# Side chains at the interface of a minibinder and a fungal MATH domain protein

The target was a MATH domain-containing protein from Eurotiomycetidae: MPSNKDRLYVVLYARGGAPTMPGKEDTYHWSFIVGPKIETEGKRGVRYHAKEKPKAGGGSTWLFEEFECQLTATSMLLVRVMVGKVEDGNRLVQILRTTPIRQDQVGWNCVVWIREALERLKADNTALGTSVIDWETVRNASMAYCQRKKDQHRFDGQGNFDMAKAPTYDLIERKETII

The starting design was a minibinder of 77 residues: MELTLEEVLEEAKEMHERLEREYGKEVERISREEGLTENERRVLARRYALKIRQKLKEFFKENGMDSAFNEFMLERE

Predicted starting complex, target first:
Amino acid sequence: MPSNKDRLYVVLYARGGAPTMPGKEDTYHWSFIVGPKIETEGKRGVRYHAKEKPKAGGGSTWLFEEFECQLTATSMLLVRVMVGKVEDGNRLVQILRTTPIRQDQVGWNCVVWIREALERLKADNTALGTSVIDWETVRNASMAYCQRKKDQHRFDGQGNFDMAKAPTYDLIERKETII
Amino acid sequence: MELTLEEVLEEAKEMHERLEREYGKEVERISREEGLTENERRVLARRYALKIRQKLKEFFKENGMDSAFNEFMLERE
Repeated sequence: MPSNKDRLYVVLYARGGAPTMPGKEDTYHWSFIVGPKIETEGKRGVRYHAKEKPKAGGGSTWLFEEFECQLTATSMLLVRVMVGKVEDGNRLVQILRTTPIRQDQVGWNCVVWIREALERLKADNTALGTSVIDWETVRNASMAYCQRKKDQHRFDGQGNFDMAKAPTYDLIERKETII
Repeated sequence: MELTLEEVLEEAKEMHERLEREYGKEVERISREEGLTENERRVLARRYALKIRQKLKEFFKENGMDSAFNEFMLERE
């Protein structure tokens, strides 16, 4: 039994615009991060998301981005929700890279991309080992966790939090692993 | 008069660099004067980083370019 499987996180970032979705999921920018089980100093992960890119004439376009990133907290990173252990990293990346950017669909955004990617991972059933990737479950946990940390003043510079670490919730074990 | 996207991004870059420089000096000054531990200094620096984020968020909002805020910050963090 492999002991060092990478982890798949759903990550919520601060976002500048007003939410438009009925559930207000787009209050945040949604992304995946894949990172190591053990996050020792200097370890990095990879962010996968539909990035919103502004256009010179107004409005924006969406494009897939795969980007090596730090695992430590940034001002934009709000929470991480661990949703799965990676069994086949190459297959995982293939699924994410081929999840469509639906540029012309009214109301489409990064949240819809995450939902579709999770549905594709679930249907694939091989890229992830132990996981909780049902969209409703992931969405509810992520929104509730981020709201809870917001209520605790985690993101406004108050309190005695370790500001180098991003708050993290393990959805498989249903417990917070980093405050 | 409305700024172009290019002008907004350039002004945001200058604003971000100025704030990082000014707040970096303030963090160093307070850390020295109050004898902050490394952890206390990190907390202080993060509080200033959050102030920078808020100022840039409002700048992009005032220019009607909220989507530029997200890209701008994520590429620099």

Binder helix 2 lay against two target loops, around Ser75 and from Asp156 to Met163. Helix 3 reached from the target's Gly16 and Met76 to the strand bearing Lys53 and Pro54, which helix 1 also touched. Structures and binding effects here are a model's presumably reasonable estimates, and none was measured. Each round made substitutions in the parent sequence, the best design up to that point, and was compared with it.

## The edges of the site

Round 1 introduced V43R in helix 2, which was predicted to be neutral. The binder's Val43 had rested against the target's Met163. Arginine kept that contact and added a hydrogen bond to the target's Asn160. A bond at the edge of a site competes with water, which may explain the lack of benefit. The parent sequence was retained.

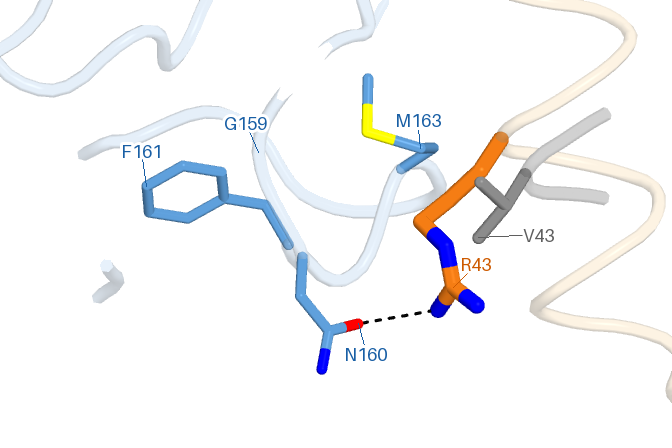
V43R near the target's Asn160 and Met163, with the old side chain gray, the new one orange and target residues blue. Each close-up shows one of several predicted models, with close polar atoms joined by dashes; the text goes by what most predictions agree on, which may be fewer bonds.

In round 2, A68I in helix 3 left the ranking essentially unchanged and was not kept. Alanine and isoleucine both lay against the target's Pro54. Small contacts were traded elsewhere, but the larger side chain found no new partner, suggesting that this position had room for bulk without much use for it.

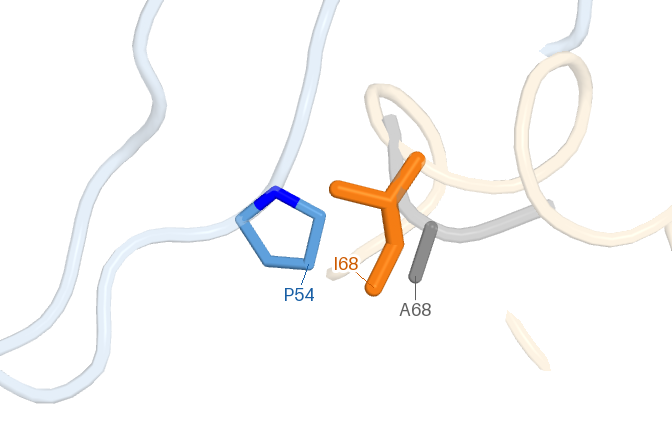
A68I beside the target's Pro54.

Round 3 combined A68V and M73I, and the design ranked far lower. The binder's Ala68 had touched the target's Pro54, and Met73 the target's Met76. The variant could not be placed reliably on the target, so no new contacts could be read. Both replacements branch at the β-carbon, which helices tend to disfavor. Since position 68 had accepted isoleucine, suspicion fell more on M73I, although it was not isolated. Both were discarded.

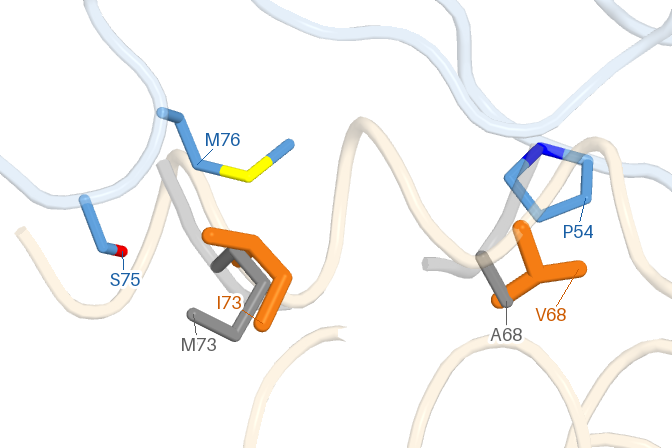
M73I and A68V with the target's Pro54, Ser75 and Met76.

## Around the target's Ser75 and Met76

With R46E and L50A in round 4, predicted affinity decreased sharply. The binder's Arg46 had donated a hydrogen bond to the backbone of the target's Ala73 and touched Thr74 and Met163; glutamate kept only the Met163 contact. The binder's Leu50 had lain against the target's Ser75 and Asp156, whereas alanine made no lasting contact. Lost packing or an added negative charge near the target's Asp156 could have been responsible, and the pair was dropped.

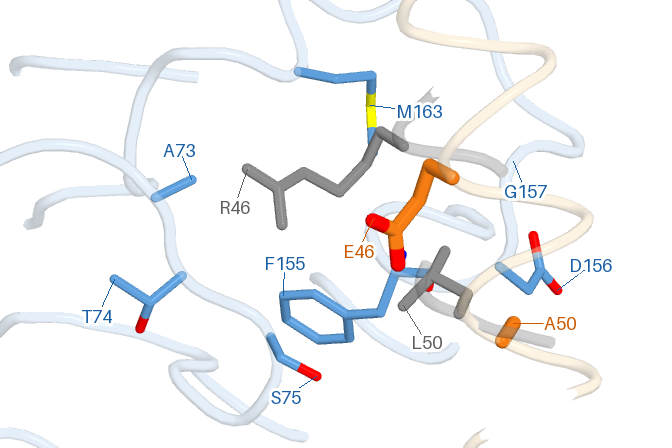
R46E and L50A among the target's Ala73, Thr74, Ser75, Asp156 and Met163.

Round 5 paired A49I with E77K, and the design ranked level with the parent sequence. The binder's terminal Glu77 had formed hydrogen bonds with the target's Thr74 and Ser75 and with the backbone of Met76. Lysine retained only a bond from its own backbone to the target's Ser75. Meanwhile, Ile49 in helix 2 settled against that serine, which alanine had only grazed. A gain may have offset a loss, but neither substitution was carried forward.

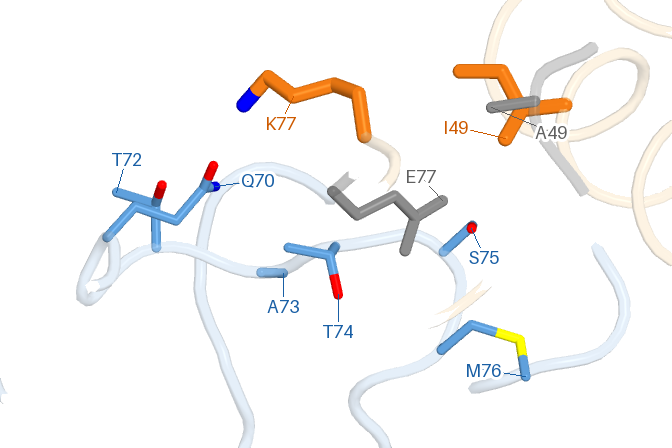
E77K and A49I near the target's Thr74, Ser75 and Met76.

The round 6 substitutions, N70Q and L74Y in helix 3, were predicted to be strongly deleterious. The binder's Asn70 had hydrogen-bonded to the backbone of the target's Ala14 and Gly16. Glutamine, one methylene longer, lost these bonds and merely brushed the loop. Tyr74 met the same target residues as leucine, Tyr13 and Met76. The contacts pointed toward a need for asparagine's shorter reach, though the bulkier tyrosine could not be excluded. The parent sequence stood.

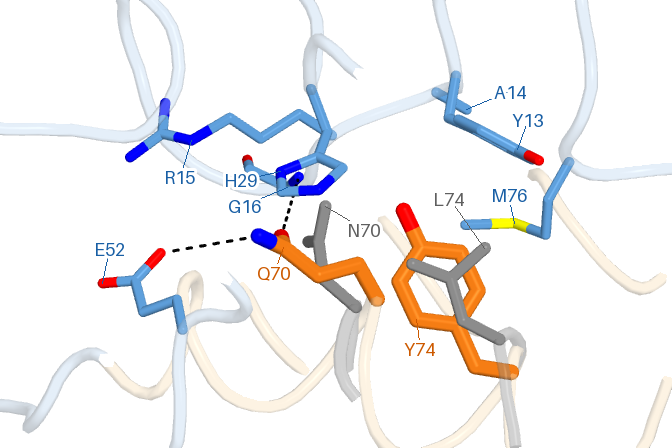
N70Q and L74Y with the target's Tyr13, Ala14, Gly16 and Met76.

## Helix 3 and the strand from Lys51 to Lys55

Round 7 combined V43R with S67E, and predicted affinity increased. This time the binder's Arg43 only skimmed the target loop around Met163. Glu67, like serine before it, lay against the target's Glu52, an unpromising neighbor for another acid. Because V43R alone had been neutral, the gain presumably came from S67E or from the combination. The contacts did not explain it, although glutamate does favor a helix more than serine. This design became the parent sequence.

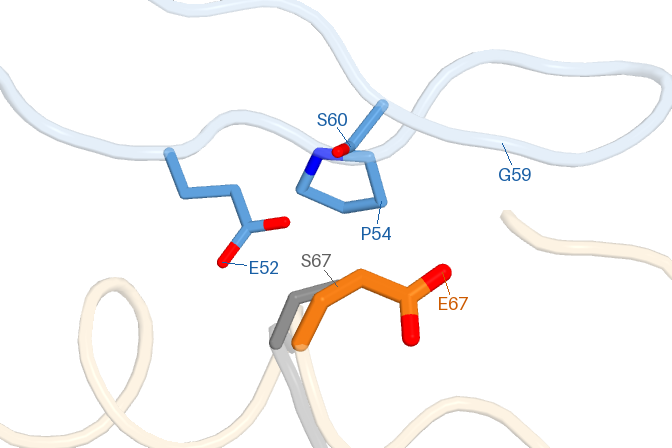
S67E near the target's Glu52, Pro54, Gly59 and Ser60.

Round 8 tried L5F and E75W, which ranked much lower. In helix 1, phenylalanine touched the same target residues as leucine: Pro54, Lys55 and Ala56. The binder's Glu75 had scarcely reached the target's Lys51, while tryptophan spread across the target's His29, Arg47, His49 and Lys51. The binder's Glu71 also switched its salt bridge from the target's Lys51 to Lys53. Wider contact evidently did not ensure a better fit, and neither substitution was kept.

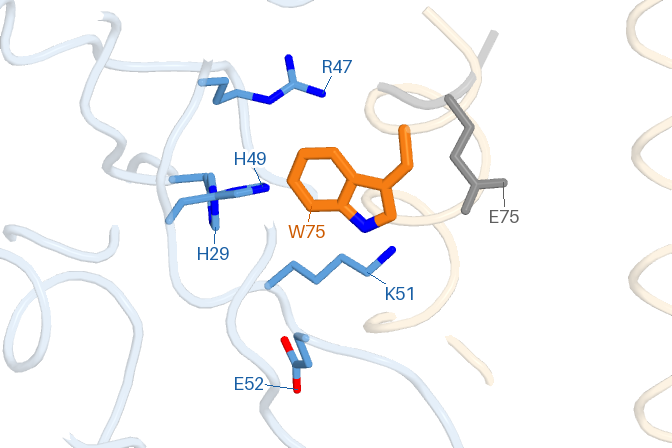
E75W against the target's His29, Arg47, His49 and Lys51.

In round 9, A49Y and E71P together were predicted to be deleterious. The binder's Tyr49 gained a hydrogen bond to the target's Ser75. Glu71 had paired with the target's Lys51 and touched Lys53, but proline instead faced the target's Tyr13 and Met76, and the binder's Met73 and Leu74 lost contact with that patch. Proline lacks the amide hydrogen a helix uses, so it may have distorted helix 3. Its effect was not separated from the tyrosine's, and both were rejected.

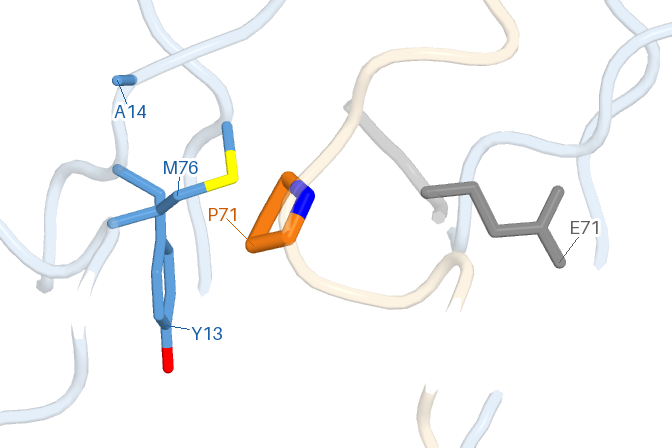
E71P with the target's Tyr13, Ala14 and Met76, the old binder superimposed on the new pose.

## The arginines of helix 2 and the face of helix 3

S31A and R53F, in round 10, made no appreciable difference to the ranking. Binder position 31, in helix 1, had no stable contact with the target in either form. Phe53 gave up arginine's hydrogen bond to the backbone of the target's Ser75 but still lay against Ser75 and Met76. Nonpolar bulk apparently served about as well there. The parent sequence was unchanged.

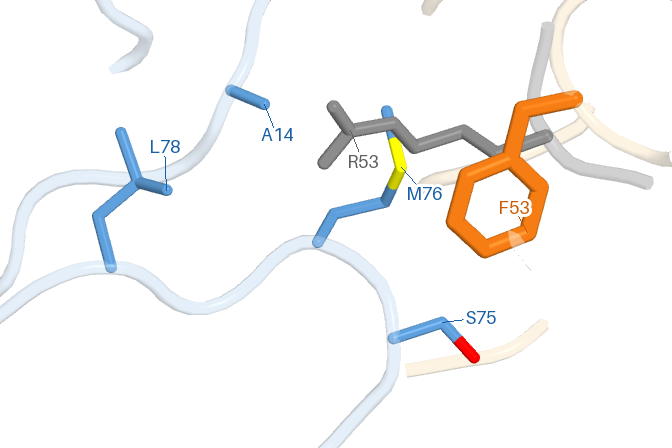
R53F beside the target's Ser75 and Met76.

Predicted affinity decreased greatly in round 11, with R47H and F69R. The binder's His47 preserved arginine's hydrogen bond to the backbone of the target's Gly157. The binder's Phe69, however, had covered the target's Arg15, Gly16 and Met76, and Arg69 only brushed Gly16 and Gly17. A salt bridge from the binder's Arg42 to the target's Asp162 also disappeared. Replacing an aromatic ring with a positive charge near the target's Arg15 seemed the likelier cause, though it was not tested alone. The pair was abandoned.

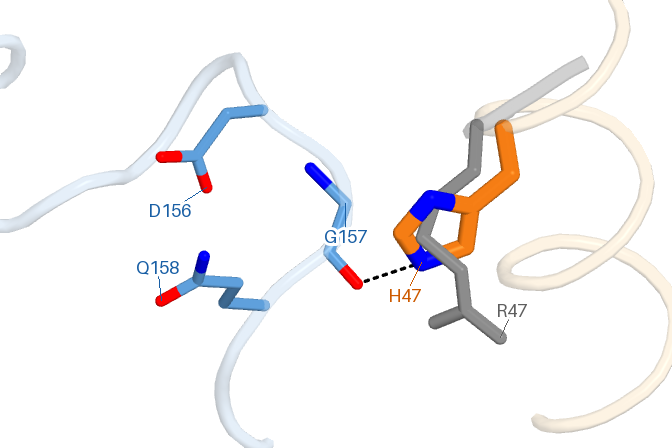
R47H near the target's Asp156, Gly157 and Gln158.

Round 12 tested M73Y alone; it ranked lower and was set aside. Tyrosine still touched the target's Met76, but contacts shifted along helix 3: the binder's Glu71 lost its salt bridge, and Glu67 sat close to the like charge of the target's Glu52. Taken with round 3, this suggested that flexible, unbranched methionine fitted better than a stiffer side chain.

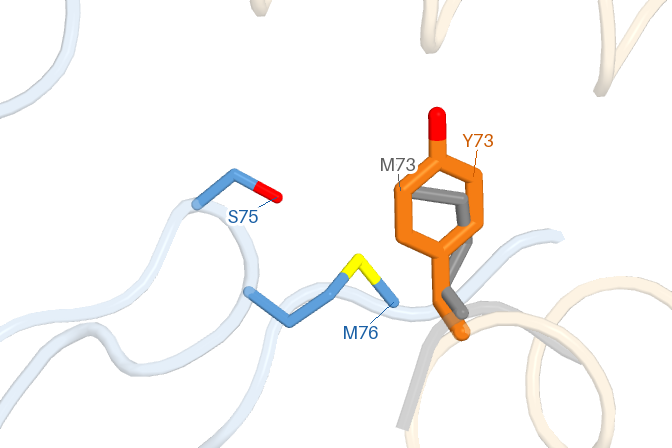
M73Y with the target's Ser75 and Met76.

In round 13, R46P was predicted to be neutral, despite placing proline in helix 2. In this parent sequence, the binder's Arg46 had hydrogen-bonded to the backbone of the target's Met163. Proline lost the bond but kept touching that residue. Arginine thus appeared dispensable, which shifted suspicion for round 4 toward the added acid or the loss of Leu50. The substitution was not adopted.

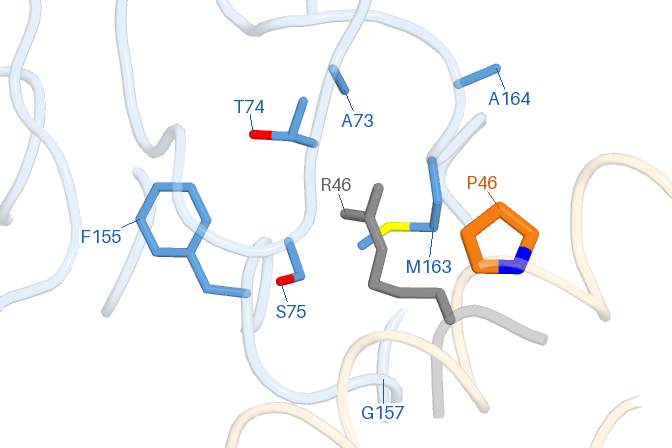
R46P near the target's Thr74, Ser75, Gly157 and Met163.

## Helix 3 and the terminal loop

Round 14 introduced E71W, which was predicted to be beneficial. The binder's Glu71 had formed a salt bridge with the target's Lys51 and touched Lys53. Tryptophan gave up the charge pair and lay across the target's Lys51, Lys53 and Pro54. Lysine's methylene chain and proline's ring offer a nonpolar surface, and covering it was probably worth more than an exposed salt bridge. This design became the parent sequence.

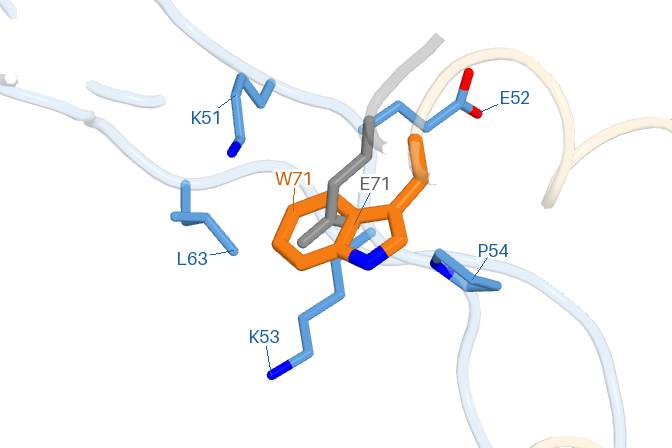
E71W against the target's Lys51, Lys53 and Pro54.

E77K, made alone in round 15, ranked lower. The binder's Glu77 had hydrogen-bonded to the target's Thr74 and to the backbone of Ser75 and Met76. Lysine lost this network and only grazed the target's Phe67. Its amine cannot accept hydrogen bonds as a carboxylate does, which plausibly released the terminus. In round 5, A49I or the different parent sequence may have masked this cost. Glu77 was retained.

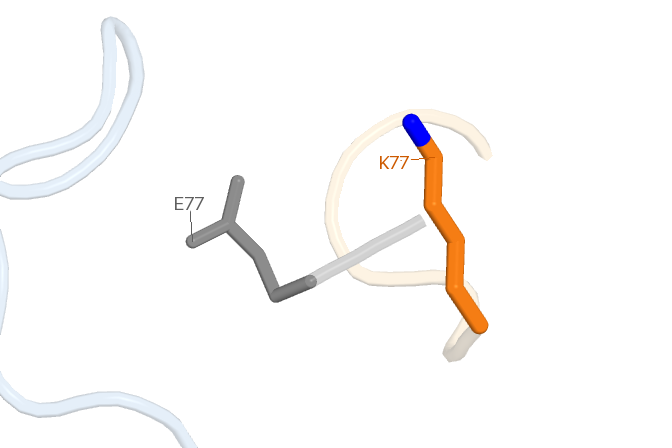
E77K with the old binder superimposed on the new pose, and no target residue near enough to be drawn.

## The resulting design

The best design came from round 14 and carried V43R, S67E and E71W. It ranked far higher than the starting design, and its interface was predicted with confidence.

Its sequence was: MELTLEEVLEEAKEMHERLEREYGKEVERISREEGLTENERRRLARRYALKIRQKLKEFFKENGMDEAFNWFMLERE

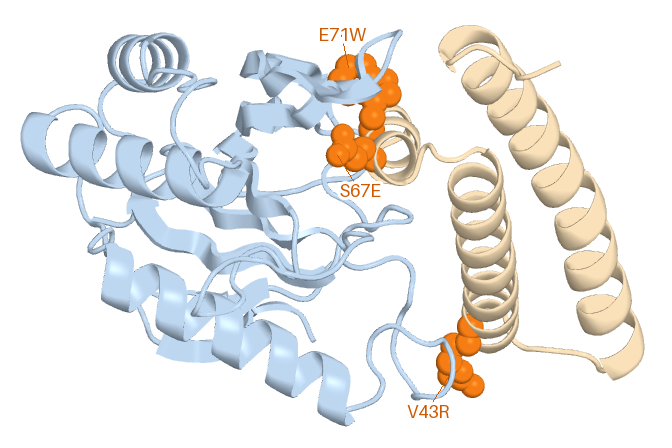
The complete complex, with the target pale blue, the binder pale orange and side chains that differ from the start as orange spheres.

## What this target wants from a binder

The predictions favored tryptophan at binder position 71, spread over the target's Lys51, Lys53 and Pro54. Around the target's Met76 they favored flexible methionine at binder position 73 and glutamate at 77 to accept hydrogen bonds from the loop. Glu67 was favored in company with Arg43, for reasons that remained unclear.

Evidence from paired substitutions, and therefore less certain, supported keeping the binder's Phe69 and Asn70 at the target's Gly16 loop, and Leu50 beside the target's Asp156. Binder positions 43, 46, 53 and 68 each accepted a replacement with little predicted effect.

The predictions disfavored tyrosine at binder position 73 and, on its own, lysine at 77. They also gave reason for caution with β-branching at 73, an acid at 46, a positive charge at 69, proline at 71, and larger aromatic residues at 5, 74 or 75, although each of these appeared only alongside another substitution.